The starting design is an 85-residue helical minibinder that rests its second and third helices against the target, a restriction endonuclease type IV Mrr domain-containing protein from Actinomycetes.

Target sequence: MMRRARKAEQRRLQAEQQQLEAARQAQIREVQSREIARYHTMSPDEFERAIAYLCQRDGCTDVKVVGGAGDLGADVIATAPTGQRLVFQCKRYGPTHKVGSPDMQSFGGTCYTMHGADIPVLVTTSTFTQQAASYAAAQGICLYNADRLAGWATQTGSAPWQQATVPAA

Starting binder sequence: SLSPAERFRDLMRLMRVLQREARRLDSGNEVVRFFREARRHHTREFRQLFREAERRGDEREQAEVVRNMPRYVRMVIRRLAALSQ

The two are predicted to dock like this:
């Protein structure tokens, strides 16, 4: 009698913990979804400034938006808290317009030689084609799609310079 | 204490060692193919930038090349380690 009552209680507590975790994850997704929607309302120039803002917020120094003519694949440059040089290219695309190989190869061709990147980052409000992702993996380019950007922005995921052995967000 | 030319020569020697390691990777892998092509292309670009700076006597640009190239070399080493498993 008492063993059966104790087992029933234990199952009820486990179910409650699962429901609390599911509710927590739903809240995180809701906050992230609002941030993604906000980025999609931005112009390309506003998006670049938003990335610079995130760098400043998270302790980067020497944050510069590289604007104007003569852009060779860099939109934001910053020094991470770790001392590493970050070079960002920003692609504010609609949700179905994937970043493809031409965009990735353009950035990959200049981020090291022209901009001296330690951590080159391509950040988009959309996602990447498989071929673009393969090129990025080959070149050590850090990829931020809309979901990963939302995690960084809402502090529910990692910043680009925090990619070591950190558990998944 | 090393001159820019000496640093560049050392970096180029290291890139040749890394080239040999890269040739051992499975070229049937698309990421490996991109890595080998891109590494070869960047090695050529760094060499061209440095040789042009030397020809012009541009010490600032020489220093910039030898400052940027180790960052790229570090990325190549990390990619080789990741692609070798």
């Amino acid at each position: 009698m008492m063993r059966r009552a104790r087992k029933a209680e234990q199952r009820r507590l486990q179910a409650e913990q699962q429901q609390l975790e599911a509710a927590r994850q739903a809240q995180i997704r809701e906050v992230q979804s609002r941030e993604i929607a906000r980025y999609h309302t931005m112009s390309p120039d506003e998006f670049e400034r938003a990335i610079a803002y995130l760098c400043q917020r998270d302790g980067c120094t020497d944050v510069k938006v590289v604007g104007g003519a003569g852009d060779l694949g860099a939109d934001v440059i910053a020094t991470a808290p770790t001392g590493q040089r970050l070079v960002f290219q920003c692609k504010r695309y609609g949700p179905t317009h994937k970043v493809g190989s031409p965009d990735m190869q353009s950035f990959g061709g200049t981020c090291y030689t022209m901009h001296g990147a330690d951590i080159p980052v391509l950040v988009t409000t959309s996602t990447f084609t498989q071929q673009a992702a393969s090129y990025a993996a080959a070149q050590g380019i850090c990829l931020y799609n809309a979901d990963r950007l939302a995690g960084w922005a809402t502090q529910t995921g990692s910043a680009p310079w925090q990619q070591a052995t950190v558990p998944a967000a | 204490s090393l001159s820019p030319a000496e640093r560049f020569r050392d970096l180029m020697r290291l890139m040749r060692v890394l080239q040999r390691e890269a040739r051992r990777l499975d070229s049937g892998n698309e990421v490996v193919r991109f890595f080998r092509e891109a590494r070869r292309h960047h090695t050529r670009e760094f060499r061209q930038l440095f040789r042009e700076a030397e020809r012009r006597g541009d010490e600032r640009e020489q220093a910039e090349v030898v400052r940027n190239m180790p960052r790229y070399v570090r990325m190549v080493i990390r990619r080789l380690a990741a692609l070798s498993q």

On the binder's helix 2, Val31, Phe34, Phe35 and Ala38 lie along the target helix that bears Ser134, Tyr135, Ala138 and Gln139. Binder His42 reaches target Gly108, and binder Phe46 meets target Thr113. On helix 3, Tyr72 and Met75 cover target Tyr112, while Arg71 and Arg74 form salt bridges with target Asp118.

All structures and outcomes here come from computation, and none has been measured in an experiment. Each trial mutates the best design so far, called the parent, and is compared with it.

## Trial 1: position 42

Does asparagine in place of His42 strengthen the binder's hold on the target?

Prediction: Yes, modelled binding is far stronger. On helix 2, histidine hydrogen-bonds to the target's Gly108 backbone and Gln139, and touches Gly109. Asparagine keeps only the Gly108 bond. Binder Ala38 and Leu49 gain contacts with target Tyr135 and Thr113, although binder Arg71 leaves target Ala117. The compact amide may let the helix settle while preserving the backbone bond. This variant becomes the parent.

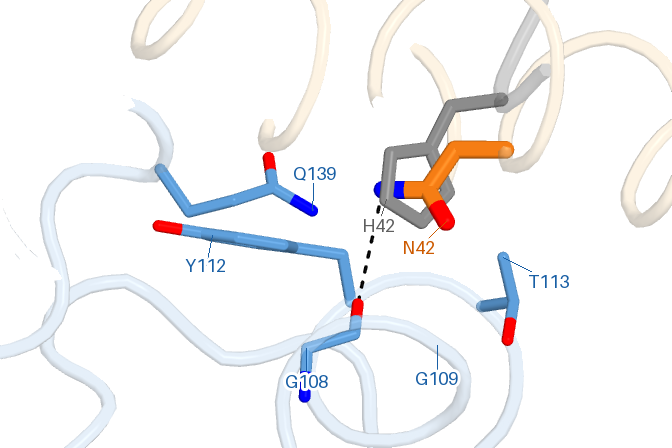
Asparagine (orange) replaces His42 (gray) near target Gly108, Gly109 and Gln139 (blue). Throughout, dashed lines are the polar contacts of just the one model drawn; the description keeps to bonds found in a majority of the models.

## Trial 2: position 79

What would you expect glutamine in place of Arg79 to do to binding, if anything?

Prediction: Probably weaken it. The helix 3 arginine hydrogen-bonds to the backbone of target Ala137. Glutamine bonds to both Ala137 and Ala138, but binder Asn42 loses its bond to target Gly108. That exchange does not clearly account for the decline, and the parent stays.

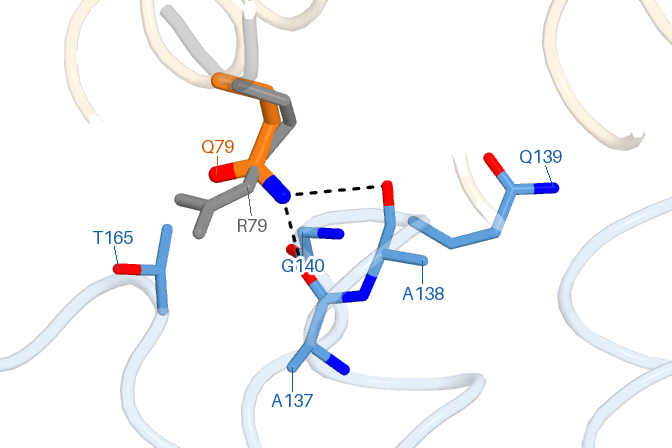
Glutamine replaces Arg79 beside target Ala137 and Ala138.

## Trial 3: positions 30 and 71

Is asparagine in place of Glu30, with isoleucine in place of Arg71, an upgrade?

Prediction: No, a large downgrade, with no reliable binding arrangement. In the parent, Glu30 on helix 2 touches target Ser134, while Arg71 pairs with target Asp118 and hydrogen-bonds to the Gly116 backbone. Isoleucine can supply neither polar interaction, a plausible cause, although the two mutations cannot be separated.

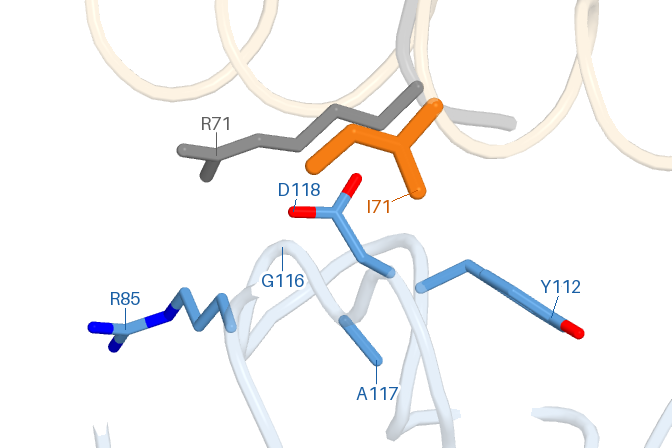
Isoleucine replaces Arg71, overlaid on the parent's pose near target Gly116 and Asp118.

## Trial 4: position 82

Does arginine in place of Ala82 impair binding?

Prediction: Yes, binding is expected to suffer severely. Ala82, near the end of helix 3, has no consistent target contact, yet the arginine variant cannot be placed with confidence. The mutation adds bulk and positive charge, but the contacts do not reveal why it costs so much.

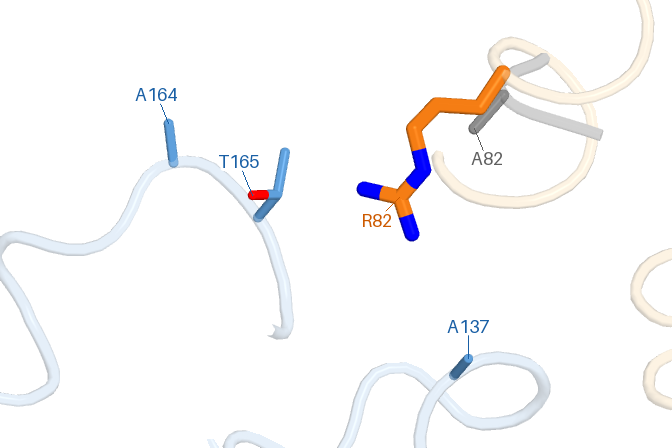
Arginine replaces Ala82, overlaid on the parent's pose near target Ala137 and Thr165.

## Trial 5: position 38

Is the variant with threonine in place of Ala38 a stronger binder?

Prediction: No, it is expected to bind about as well. Either residue sits on helix 2 against target Tyr135 and Gln139, so a little extra bulk seems tolerable. Binder Arg71 gains contact with target Arg85, while binder Asn42 loses its bond to target Gly108. The parent is retained.

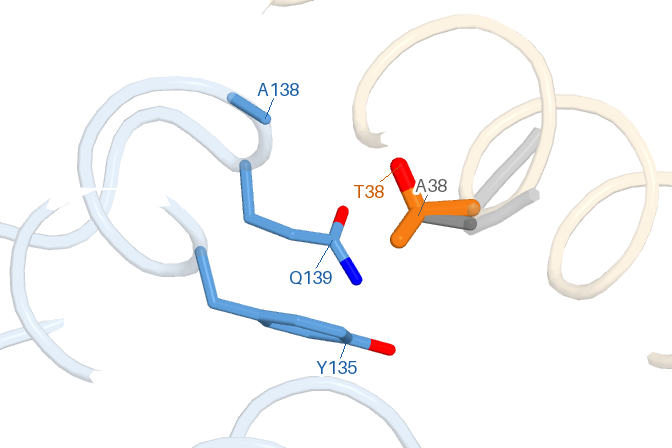
Threonine replaces Ala38 beside target Tyr135 and Gln139.

## Trial 6: positions 38 and 76

Do glycine in place of Ala38 and methionine in place of Val76 affect binding?

Prediction: They seem to: computed binding improves. Glycine only grazes target Tyr135 and Gln139, where alanine makes firm contact. The backbones of binder Phe34 and Phe35 now hydrogen-bond to Gln139, and binder Glu30 bonds to target Ser134. Removing the methyl group may give Gln139 access to the helix. Neither residue at 76, on helix 3, steadily touches the target, but methionine could help indirectly. Both mutations carry forward.

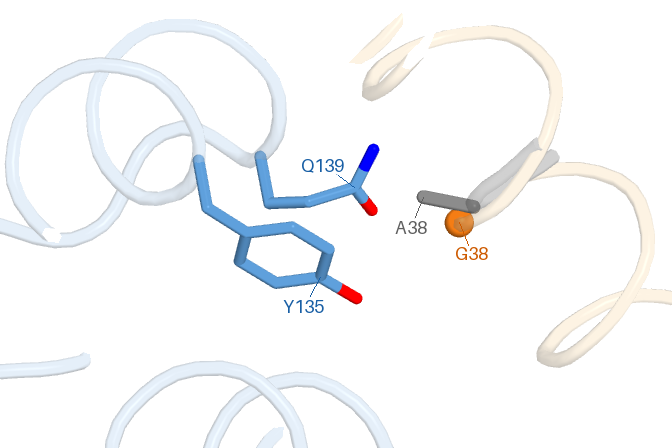
Glycine replaces Ala38 opposite target Tyr135 and Gln139.

## Trial 7: positions 42 and 49

Do phenylalanine in place of Asn42 and proline in place of Leu49 strengthen binding?

Prediction: No, modelled binding gets far weaker, and no dependable complex emerges. Asn42 bonds to target Gly108, and Leu49 rests on target Thr113 and Met114. A phenyl ring cannot replace that hydrogen bond, and proline may distort helix 2. Either could be responsible.

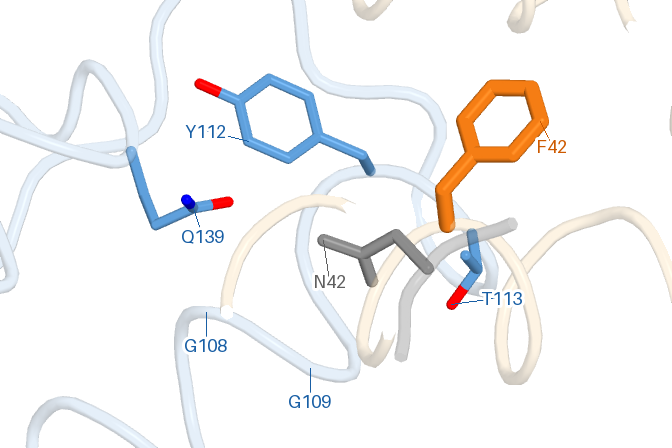
Phenylalanine replaces Asn42, overlaid on the parent's pose near target Gly108 and Thr113.

## Trial 8: positions 45 and 79

What would you expect from threonine in place of Glu45 together with glutamine in place of Arg79?

Prediction: Probably stronger binding. Threonine on helix 2 keeps glutamate's contact with target Thr113. Glutamine gives up arginine's bond to target Ala137 and only brushes that area, and binder Phe34 loses its backbone bond to target Gln139. These contacts do not explain the gain. Glutamine alone fares worse in trial 2, so threonine or the changed parent may make the difference. Both mutations join the parent.

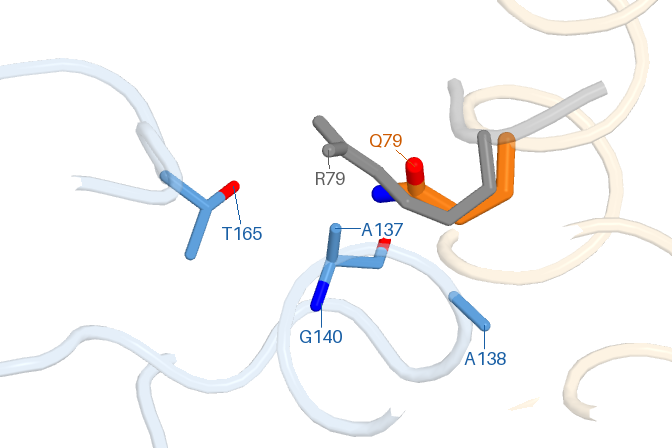
Glutamine replaces Arg79 near target Ala137, Ala138 and Gly140.

## Trial 9: positions 38 and 75

Is methionine in place of Gly38, with tyrosine in place of Met75, an upgrade?

Prediction: No, a steep downgrade. Where glycine hardly meets the target, methionine presses on its Gln105, Gly108, Tyr135 and Gln139. Tyrosine keeps the helix 3 contacts with target Tyr112, Gln139 and Gly140 and adds bonds to the target backbone. However, binder Phe35 and Tyr72 lose their hydrogen bonds to Gln139. The added bulk may crowd this region despite making more contacts.

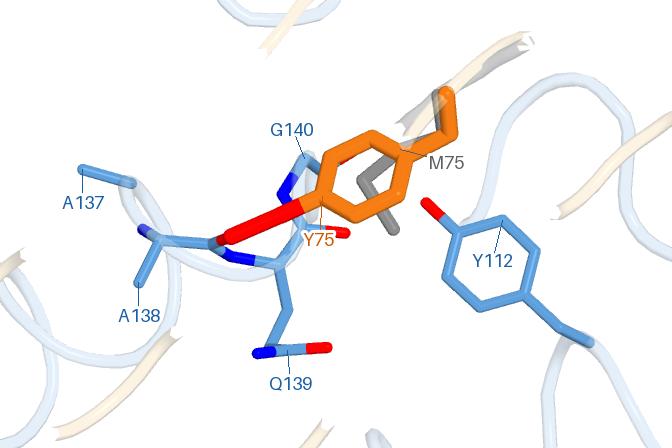
Tyrosine replaces Met75 beside target Tyr112, Gln139 and Gly140.

## Trial 10: position 77

Does arginine in place of Ile77 impair binding?

Prediction: Yes, computed binding is badly impaired. Ile77 on helix 3 has no lasting target contact, and the variant finds no convincing position on the target. A charge at this hydrophobic site may disturb the binder's own fold.

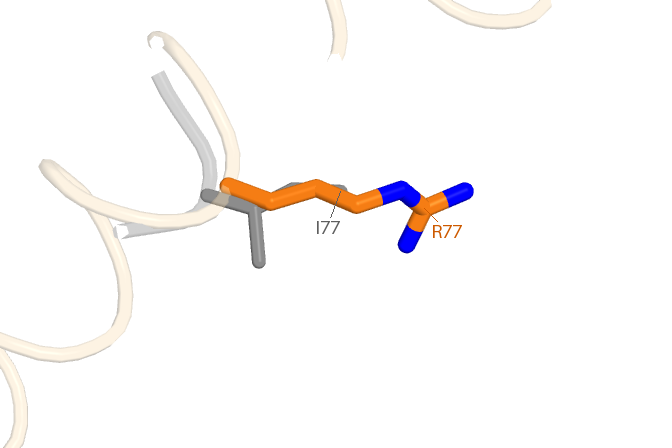
Arginine replaces Ile77, with no target residue close enough to show.

## Trial 11: position 41

Does tyrosine in place of His41 make a stronger binder?

Prediction: No, a much weaker one is expected. Histidine on helix 2 skims target Gly109, whereas tyrosine makes no steady contact, and binder Val31 slips off target Ser134. These small changes leave the size of the drop unexplained.

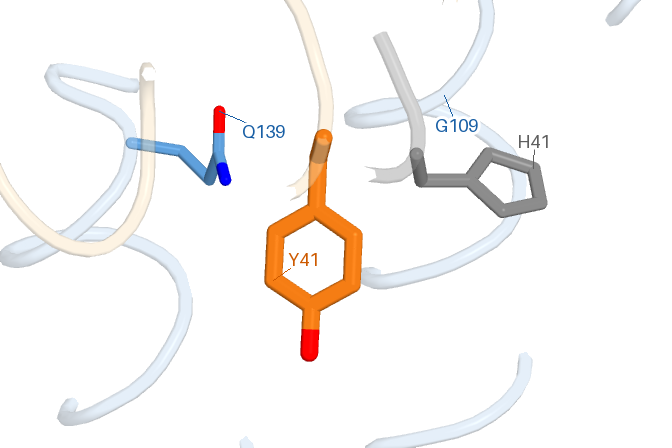
Tyrosine replaces His41 near target Gly109 and Gln139.

## Trial 12: position 35

Does serine in place of Phe35 affect binding?

Prediction: It seems to: modelled binding weakens sharply. This helix 2 position trades its backbone bond to target Gln139 for a bond to the target's Ala138 backbone. Although other contacts form, binder Glu30 and Val31 leave target Ser134, and binder Tyr72 loses its bond to Gln139. The phenyl ring may support the helix in a way that small, polar serine cannot.

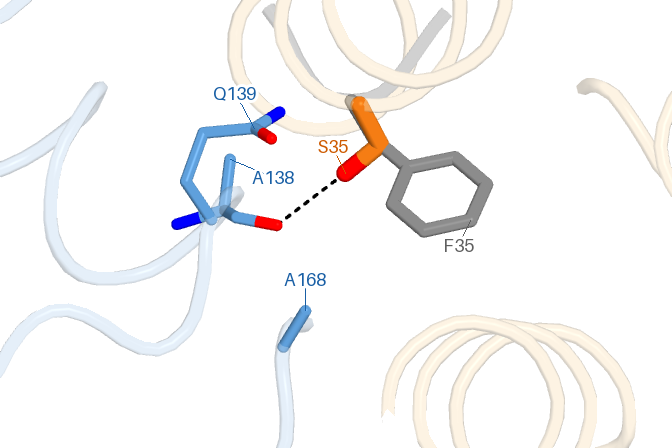
Serine replaces Phe35 beside target Ala138 and Gln139.

## Trial 13: position 30

Does aspartate in place of Glu30 strengthen binding?

Prediction: No, computed binding stays about the same. Glutamate lies against target Ser134, while the shorter aspartate scarcely reaches it or Gln131. Binder Phe34, Phe35 and Gln79 gain contacts along target Ala137 to Gln139, perhaps compensating. The parent keeps glutamate.

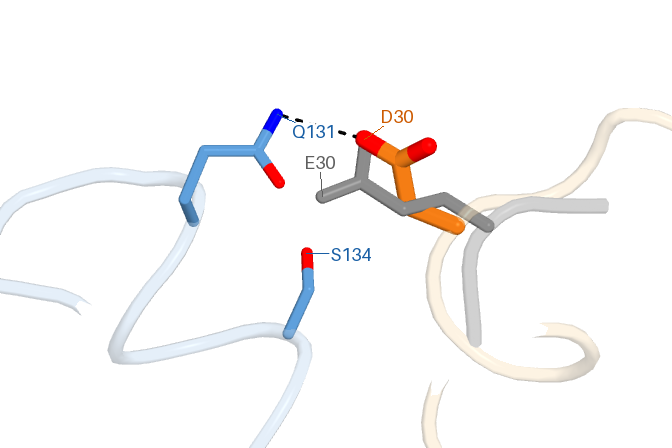
Aspartate replaces Glu30 near target Gln131 and Ser134.

## Trial 14: positions 42 and 79

What should histidine in place of Asn42 and arginine in place of Gln79 do to binding?

Prediction: Probably weaken it. Both restore starting residues. Histidine keeps the bond to target Gly108 but leans on Tyr112 instead of Thr113. Arginine regains its bond to target Ala137, and the bond to target Gln139 shifts from binder Phe35 to Phe34. Trials 1 and 2 suggest that histidine is the likelier cause.

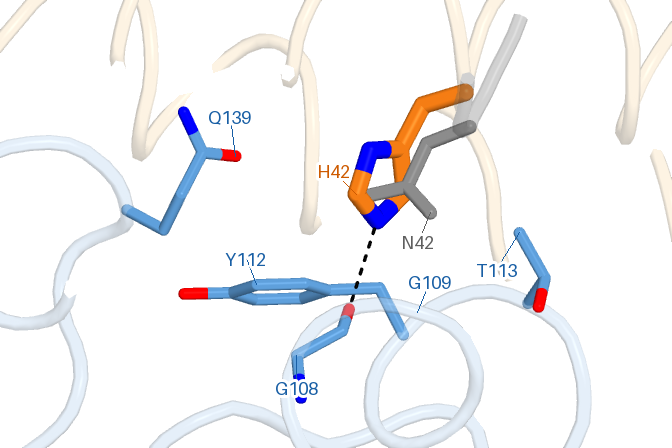
Histidine replaces Asn42 near target Gly108, Tyr112 and Thr113.

## Trial 15: positions 34 and 64

Is leucine in place of Phe34, with glutamine in place of Glu64, an upgrade?

Prediction: No, more of a sidegrade. Leucine covers target Ser134 and Tyr135 as phenylalanine does, and its backbone bonds to Gln139, so the ring appears dispensable. Position 64, on helix 3, has no regular target contact either way. Binder Glu30 and Val31 lose Ser134 as contacts form elsewhere. Neither mutation is kept.

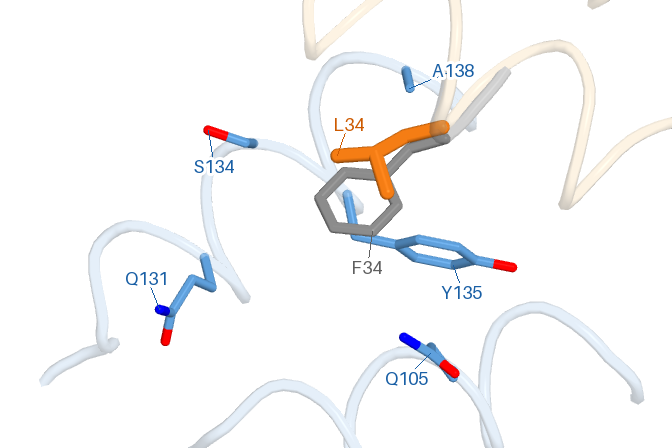
Leucine replaces Phe34 beside target Ser134 and Tyr135.

## Trial 16: positions 34 and 39

Do leucine in place of Phe34 and methionine in place of Arg39 impair binding?

Prediction: No; modelled binding is left about intact. Leucine behaves as before. Arg39 on helix 2 only skirts target Gln139, so little seems lost when methionine makes no steady contact. Binder Tyr72 also loses its Gln139 bond without evident net cost. The parent stands.

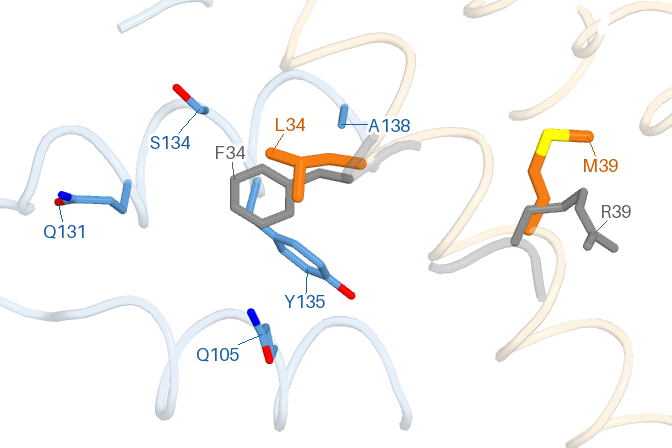
Leucine replaces Phe34 and methionine replaces Arg39, shown with target Ser134, Tyr135 and Ala138.

## Trial 17: positions 64 and 71

Is the variant with phenylalanine in place of Glu64 and valine in place of Arg71 a stronger binder?

Prediction: No, it is expected to be far weaker, and its placement is uncertain. Glu64 has no stable target contact, but valine cannot reproduce arginine's bonds to target Asp118 and Gly116. As in trial 3, this implicates Arg71 without isolating it.

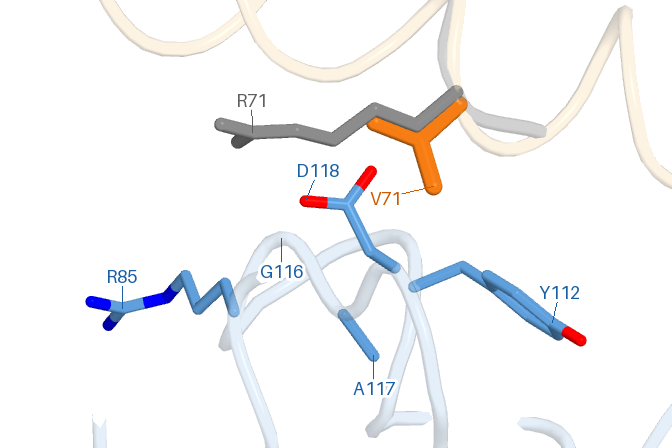
Valine replaces Arg71, overlaid on the parent's pose near target Gly116 and Asp118.

## Trial 18: positions 42 and 68

Do threonine in place of Asn42 and tyrosine in place of Asn68 affect binding?

Prediction: They seem to: computed binding weakens greatly, leaving no trustworthy pose. Threonine may be too short to make Asn42's bond to target Gly108. Tyrosine may also be too large where Asn68, on helix 3, meets target Gly116. Neither is adopted.

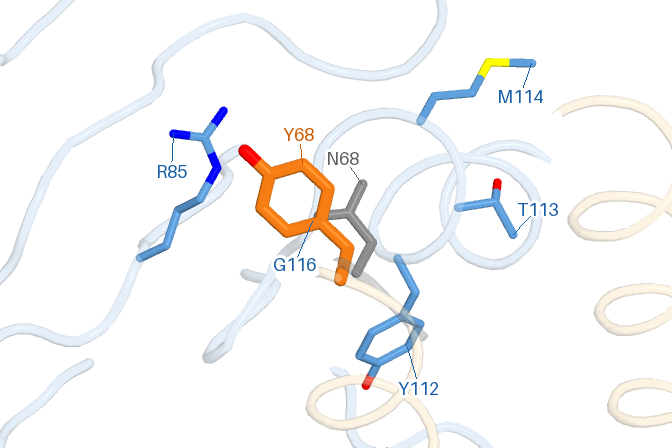
Tyrosine replaces Asn68, overlaid on the parent's pose near target Tyr112 and Gly116.

## What the predictions favor

The best design is the parent from trial 8, predicted to bind far better than the start and with a confidently modelled interface. Its mutations give it Gly38, Asn42, Thr45, Met76 and Gln79.

Final binder sequence: SLSPAERFRDLMRLMRVLQREARRLDSGNEVVRFFREGRRHNTRTFRQLFREAERRGDEREQAEVVRNMPRYVRMMIRQLAALSQ

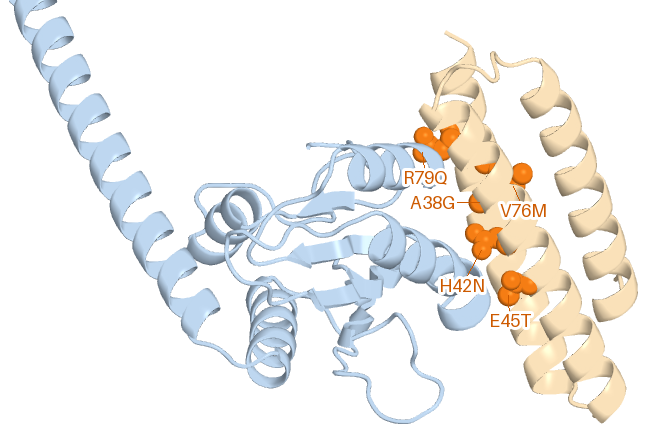
The final complex shows the target in pale blue and the binder in pale orange, with side chains that differ from the start as orange spheres.

On binder helix 2, the predictions favor hydrophobic side chains at 31 and 34 against the target's Ser134 to Ala138 stretch, with phenylalanine or leucine serving at 34. They prefer phenylalanine to serine at 35, and a small residue at 38, opposite target Gln139. Asparagine at 42, bonding to the target's Gly108 backbone, is the only gain traced to a single mutation. Binder Thr45, Phe46 and Leu49 gather around target Thr113.

On helix 3, they favor a compact asparagine at 68 and arginine at 71 for the target's Gly116 and Asp118, with binder Tyr72 and Met75 covering target Tyr112. Support for these choices comes from contacts and paired mutations.

The predictions discourage combined bulk at binder positions 38 and 75, hydrophobic replacements for Arg71, and proline within helix 2, each seen only in paired mutations. They also disfavor tyrosine at 41 and arginine at 77 or 82, so a position with little target contact is not necessarily free to change.